A nanobody against the immunity protein Imm6

The target is the immunity protein Imm6 from Bacillales: MARSSKNKEELLLQSFDILKNNLENNSGKIQDIIVKIAKSNISLAIDMWRYVLTNGEAIIKRDGFHFTSGMLYSLERKIGSEEVIIILNENEDILEYVFGKSDSIYPSYIWDALRYGYIELAEKMYNLVKKNRYKEESLAQIVEEICDSFASEFDYIQDVDDDDDDSYEEEENQANEVASVLLKWVGNLKDKEAKARITVALIDYV

The starting binder is a nanobody of 113 residues: DVQLQASGGGSVQAGGSLRLSCVASQNPSSFRTTGWYRQVPGSQRERVALILYSRIYYAGSVEGRFTISRDNAKNSIYLQMNNLKPEDSAVYYCRARNRDKYWGQGTQVTVSS

A model of the two together, with the target as the first chain:
Amino acid sequence: MARSSKNKEELLLQSFDILKNNLENNSGKIQDIIVKIAKSNISLAIDMWRYVLTNGEAIIKRDGFHFTSGMLYSLERKIGSEEVIIILNENEDILEYVFGKSDSIYPSYIWDALRYGYIELAEKMYNLVKKNRYKEESLAQIVEEICDSFASEFDYIQDVDDDDDDSYEEEENQANEVASVLLKWVGNLKDKEAKARITVALIDYV
Amino acid sequence: DVQLQASGGGSVQAGGSLRLSCVASQNPSSFRTTGWYRQVPGSQRERVALILYSRIYYAGSVEGRFTISRDNAKNSIYLQMNNLKPEDSAVYYCRARNRDKYWGQGTQVTVSS
């Protein structure tokens, strides 16, 4: 009698070994296999993802959605955004491949890194996007979206009523730390209109 | 509506261990903070351990002895309490917070000499 989850993982691995020989025609199925394995065996899923990124470069260069931004989206839906951030923090090679294709990366992952306290990771993500983007207005749009998310998330810090705990200080310290990073990124933007709009969004932290 | 259900309290002798569990009605990572508080009758409720997103803070009296953790897949927050002392006897509450605060029911921990 086969053990259900271990047998399923074995069948998915066998399928991956066959389909990986034709990445171009099987990208969606290979992504699906990796995501399904991640539910029960994150380490194996990461190994399979790394294999595709390193051995499928020609296909990824032409149409890499399924193994870059599409992979992040599908993993987030399967295992949650915090787990995706942890994977990226622990696997710099995957981070560099995925964020090196900045035209397909959502700002929400940079924001998630910031809000979860992975400041160094967020800086790496930002610098990769900055280095590889096509246009300055794309960077400004990314930064503005992140700043809008920050303002929405932390707009209540100064309004917290007196209660029977002291978590307010820690929340304020985190907000100030993230704001410091965002103000640095805003200062590096060349687009005057974007800077002005973002200044309004961050006014309570200027 | 957010619901939190704490369990795992009990009686133990000094030096013993207990593990508290708190099951949330939603993914704990959706809250800005999650944590454990305790209250002795006649005293204010005090913070024991806090998760602020991925950062963890402990009260000085429990640091090194207690470990807070979270399992998002099980919607659960845990407090591993080691080397328990009579002073740790209290009703323990889990809490989650965004803009609003959500408290679990208390679970009694009693540590005898």

The site is a strongly acidic group of helices and loops. The binder's CDR1 lies against target Glu153, Phe154, Tyr156 and Glu171, its CDR2 spans from target Tyr116 to the helix bearing Glu170 and Gln174, and its basic CDR3 meets target Asp155, Asp163 and Asp165. Numbering is sequential along each chain and follows no antibody scheme. All structures and binding effects described here come from computation, not measurement. Each trial modifies the best design so far, called the parent sequence.

With S29D+Y53R+R55K+R99W, the binder is predicted to bind less readily. In the parent, binder Tyr53 hydrogen-bonds to target Glu153, Arg55 and Arg99 pair with target Glu177 and Asp155, and Ser29 has no steady contact. The variant cannot be placed reliably, so no single cause emerges.

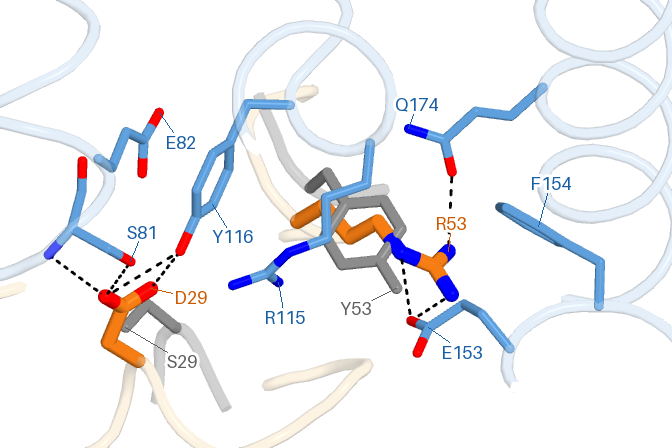
Y53R and S29D near target Glu82, Tyr116 and Glu153, with old side chains gray, new ones orange and target residues blue. The close-ups each come from a single predicted structure, whose polar contacts are dashed; only those that persist from model to model count as bonds in the text.

The predicted effect of S54W+Y57L+R95T+R97N is detrimental. Binder Ser54 originally bonds to the backbone of target Tyr116, Tyr57 rests on target Glu170, and both arginines engage target Asp165 and Ser167. The new arrangement is uncertain, but removing two positive charges beside an acidic loop may contribute.

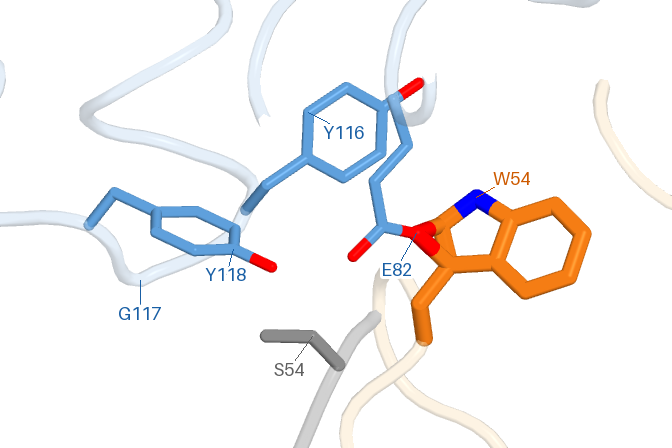
S54W beside target Tyr116, Gly117 and Tyr118.

In the presence of Y57D, modelled binding appears diminished. An aromatic ring lying against target Glu170 gives way to a carboxylate. Charge repulsion is a reasonable inference, although there is no dependable structure to show it.

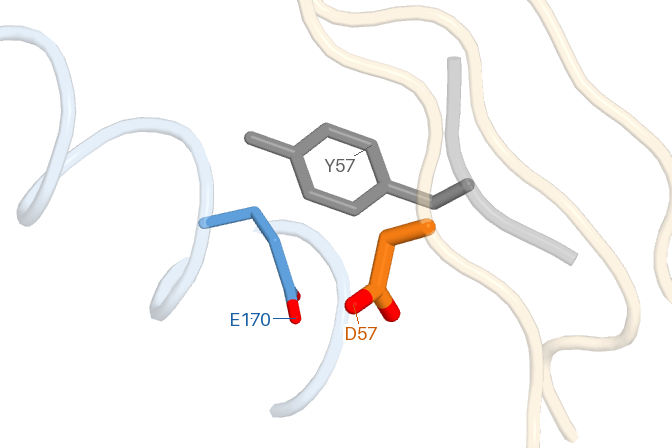
Y57D beside target Glu170.

Carrying R32T+Y53F+R99K, the binder is expected to bind less readily. Threonine cannot reproduce the salt bridge from binder Arg32 to target Glu153, and phenylalanine lacks the hydroxyl that bonds to the same glutamate. Lysine keeps the charge that meets target Asp155. The variant's contacts are unresolved, and the starting sequence remains the parent.

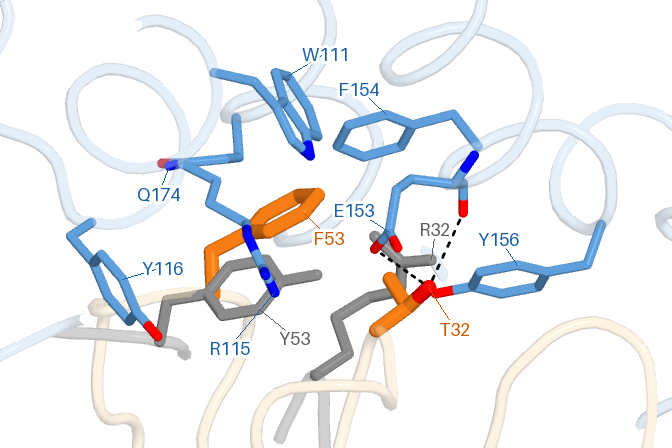
Y53F and R32T near target Tyr116, Glu153 and Tyr156.

The computed effect of R32M+L52V+S54K+Y57S is favorable. Binder Met32 gives up arginine's salt bridge and hydrogen bonds but still lies against target Glu153, Phe154, Tyr156 and Glu171, a partly aromatic patch that plausibly suits a flexible, nonpolar chain. Binder Val52 retains leucine's contacts with target Glu170, Glu171 and Gln174, and Ser57 still touches Glu170. Binder Lys54 exchanges serine's bond to the target backbone for packing against Gly117 and Tyr118. Nearby, binder Thr33 gains a hydrogen bond to target Glu171. The four substitutions cannot be credited separately, and all pass into the new parent sequence.

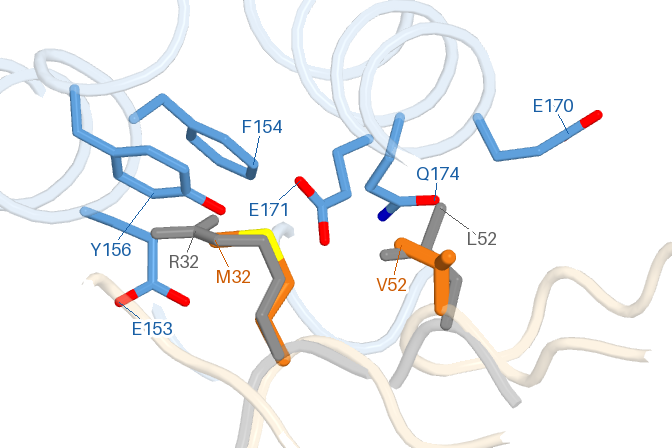
R32M and L52V near target Phe154, Tyr156, Glu170 and Glu171.

With V52I+Y53L+R99L present, predicted binding appears greatly diminished. Binder positions 52 and 53, both against target Gln174 in the parent, change shape, while Leu99 cannot form arginine's salt bridge to target Asp155. Any of these could matter, since no reliable binding geometry emerges.

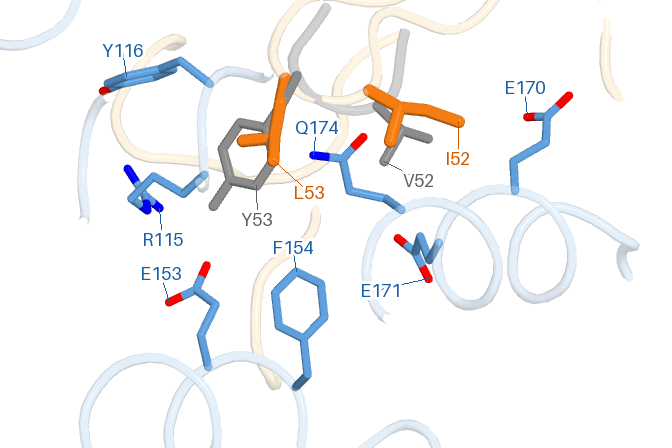
Y53L and V52I near target Tyr116, Glu171 and Gln174.

Given M32R+T33S+K54G+N98T, the binder is predicted to bind less readily. Glycine removes the side chain lying on target Gly117 and Tyr118. The other substitutions alter binder residues that meet target Phe154, Glu171 and Tyr156, respectively. The complex is poorly defined, but restoring Arg32 evidently does not rescue this combination.

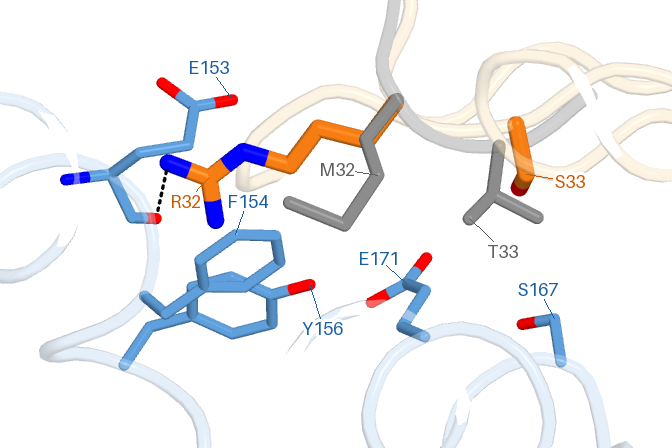
M32R and T33S near target Glu153, Tyr156 and Glu171.

The modelled effect of S29T+L50R+V52A+R97K is strongly detrimental. In the parent, binder Ser29 touches target Glu82, Leu50 touches Ser167, Val52 sits on the Glu170 helix, and Arg97 packs and hydrogen-bonds with target Tyr168. Their replacements cannot be located with confidence. Added positive charge appears insufficient in itself, even on this acidic surface.

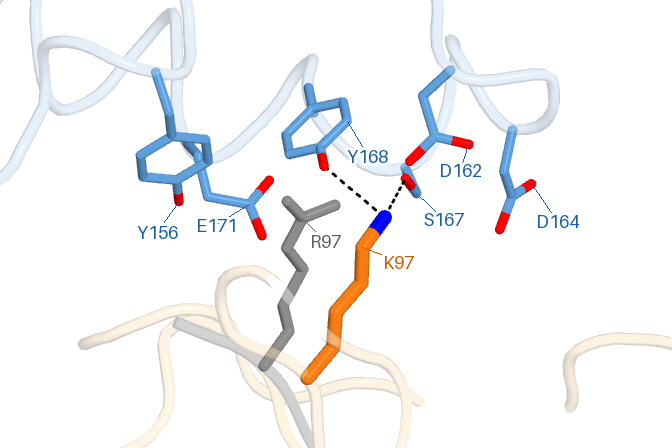
R97K near target Asp164, Ser167 and Tyr168.

In the presence of M32F+K54S+N98G+D100G, computed binding falls sharply. A rigid ring replaces binder Met32 beside target Phe154, and the lysine against target Tyr118 is shortened. Binder Asn98 bonds to target Tyr156 through its backbone and Asp100 has no steady partner, so the glycines might act by loosening CDR3. No trustworthy structure tests this idea.

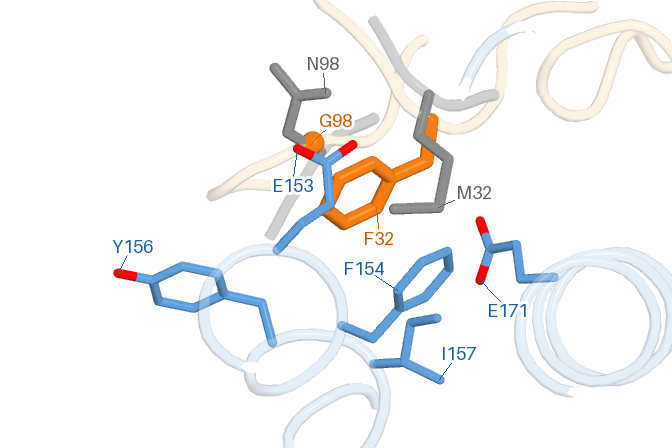
M32F and N98G near target Phe154, Tyr156 and Ile157.

With Y53V, the binder is predicted to bind more readily. Valine keeps contact with target Tyr116 and Gln174 while giving up tyrosine's packing on Arg115 and its hydrogen bond to Glu153. Binder Met32 also shifts from target Glu153 and Tyr156 toward Ile157 and Gln174. The hydrogen bond thus seems dispensable, and a compact, branched side chain may let the loops settle better. Val53 joins the parent sequence.

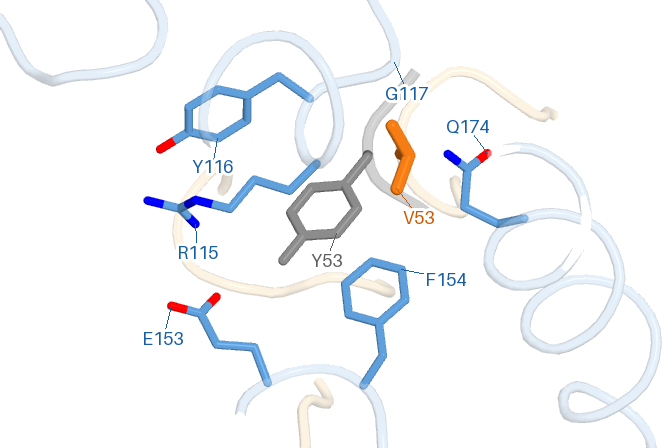
Y53V near target Arg115, Tyr116, Glu153 and Gln174.

The expected effect of T33I+K54Q+S57G+N98Q is severely detrimental. Isoleucine lacks the hydroxyl with which binder Thr33 bonds to target Glu171. The other substitutions alter residues that meet target Tyr118, Glu170 and Tyr156, respectively. Without a dependable model of the complex, the loss cannot be apportioned.

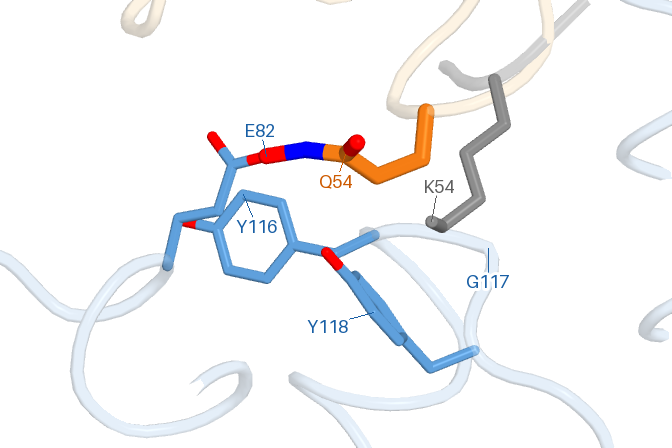
K54Q beside target Tyr116, Gly117 and Tyr118.

In the presence of V52L+V53Y+N98D+R99D, predicted binding appears much diminished. The binder valines against target Glu170, Glu171, Tyr116 and Gln174 are enlarged, and two carboxylates enter the segment that meets target Asp155 and Tyr156. Although the variant's placement is uncertain, binder Asp99 could turn a salt bridge into repulsion.

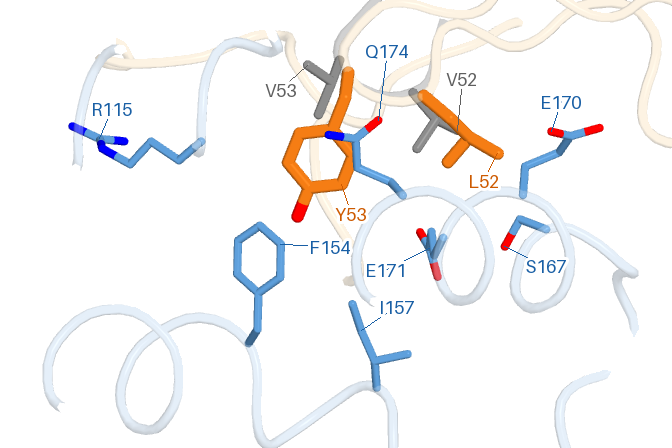
V53Y and V52L, laid onto the parent's pose, near target Arg115, Phe154, Glu170 and Gln174.

Carrying V52A+K54Y+R55E+R95S, the binder is expected to bind far less readily. In the parent, binder Arg55 forms a salt bridge with target Glu177, and Arg95 forms another with target Asp165. One charge is now reversed and the other removed, while the side chains against target Glu171 and Tyr118 also change. Repulsion from binder Glu55 is plausible, but the new contacts are unresolved.

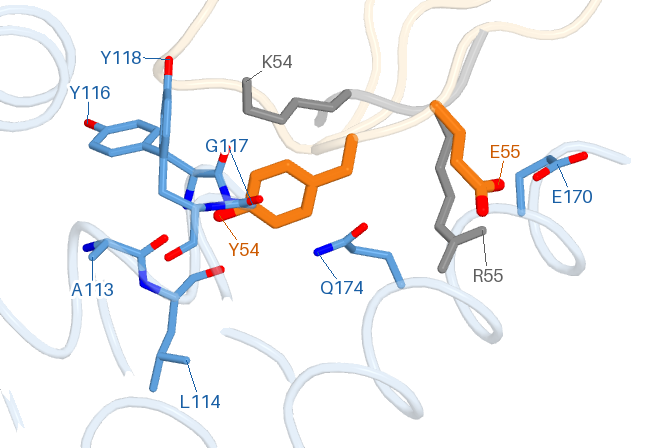
R55E and K54Y, laid onto the parent's pose, near target Tyr116, Tyr118, Glu170 and Gln174.

The computed effect of S30L+R95Q+D100N is favorable. Binder Gln95 trades arginine's links to target Asp165 and Ser167 for a hydrogen bond to Asp166. In the binder framework, Tyr37 also takes up this aspartate as Arg47 releases it. Positions 30 and 100 have no steady contact before or after, although removing the charge of binder Asp100 may ease repulsion from the acidic site. No substitution is isolated, and all three enter the parent sequence.

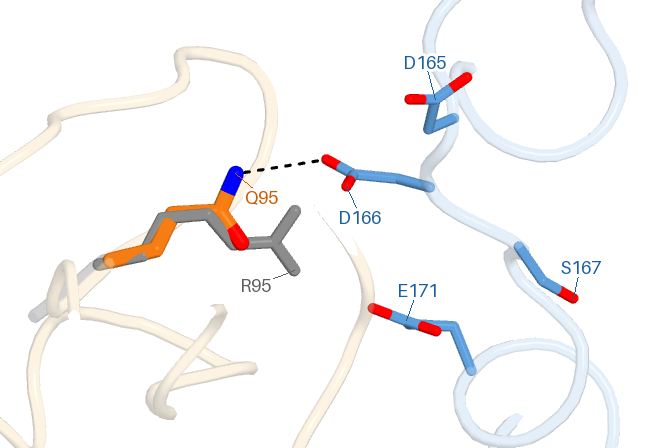
R95Q near target Asp165, Asp166 and Ser167.

With T33I present, modelled binding appears diminished. Threonine's hydrogen bond to target Glu171 gives way to nonpolar packing against Glu170 and Glu171, and binder Tyr37 loses its hold on target Asp166. A hydroxyl probably suits these carboxylates better than a larger hydrocarbon does.

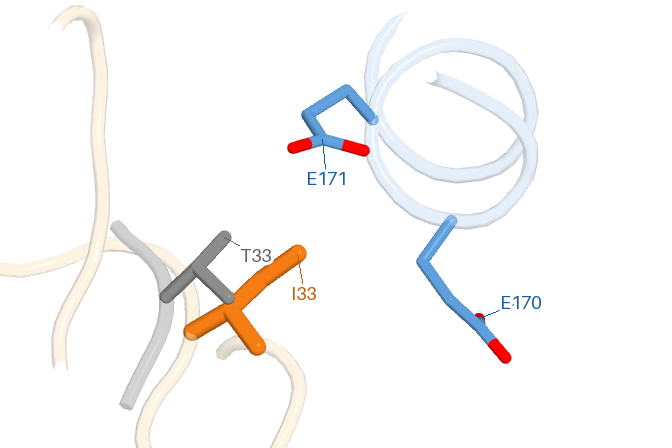
T33I beside target Glu170 and Glu171.

Given M32R+V53Y+R99S, the binder is predicted to bind far less readily. Binder Arg32 and Tyr53 recover their polar bonds to target Glu153. However, Ser99 forfeits the salt bridge to target Asp155 and only grazes Tyr156, while binder Tyr37 and Gln95 both release target Asp166. The regained bonds apparently do not offset these losses.

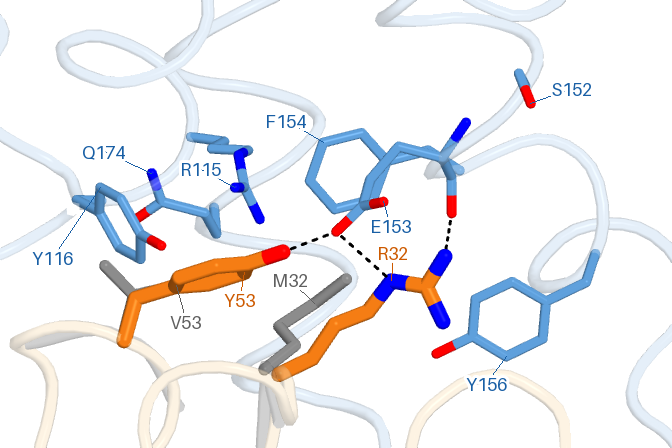
M32R and V53Y near target Tyr116, Glu153, Phe154 and Tyr156.

The predicted effect of V53Y+K54N+S57Y is strongly detrimental. Binder Tyr53 again bonds to target Glu153 but lacks valine's contact with Gln174. Binder Asn54 moves from target Gly117 and Tyr118 to Tyr116, and Tyr57 stays on Glu170. Elsewhere, binder Arg47 gains bonds to target Ser167 and Glu170, while Tyr37 and Arg55 lose theirs to Asp166 and Asn173. The result agrees with the earlier preference for Val53, although the other substitutions may share in it.

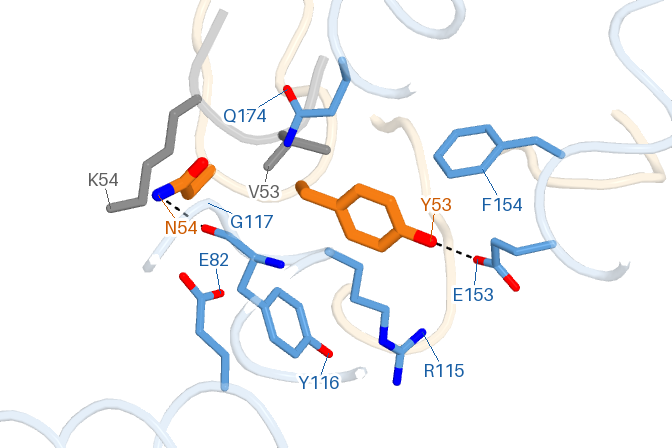
V53Y and K54N near target Arg115, Tyr116, Gly117 and Glu153.

The best design carries S30L+R32M+L52V+Y53V+S54K+Y57S+R95Q+D100N. It is predicted to bind far better than the starting nanobody, with moderate confidence in its modelled interface. Its sequence is: DVQLQASGGGSVQAGGSLRLSCVASQNPSLFMTTGWYRQVPGSQRERVALIVVKRISYAGSVEGRFTISRDNAKNSIYLQMNNLKPEDSAVYYCQARNRNKYWGQGTQVTVSS

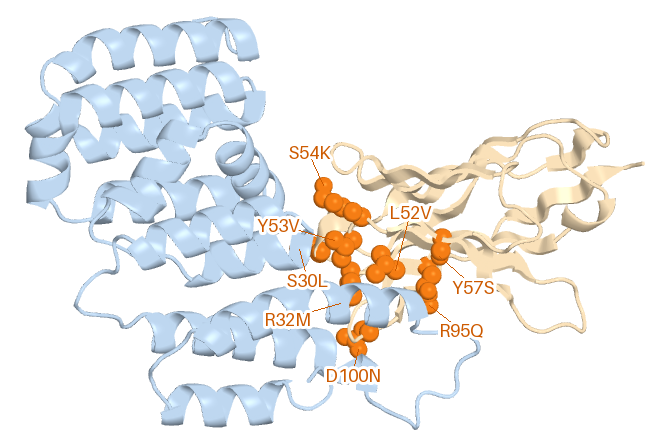
The final complex, with the target pale blue, the binder pale orange and side chains that differ from the start as orange spheres.

The predictions favor a binder with modest nonpolar side chains at the center of the site: Met32 against target Phe154 and Tyr156, Val52 against Glu170 and Glu171, and Val53 against Tyr116 and Gln174. Beside these, binder Lys54 lies along target Gly117 and Tyr118. Neutral hydrogen-bond donors serve the nearby carboxylates, with binder Thr33 meeting target Glu171, and Tyr37 and Gln95 meeting Asp166. Basic residues complete the interface, binder Arg55, Arg70 and Arg99 pairing with target Glu177, Glu82 and Asp155, and Arg97 and Lys101 with the loop around Asp166.

Single substitutions give the clearest guidance: the predictions favor valine over tyrosine at binder position 53 and threonine over isoleucine at 33, and they disfavor aspartate at 57. Less directly, they argue against acidic residues at 55, 98 and 99, against giving up Arg99, and against restoring bulky side chains merely to bond with target Glu153.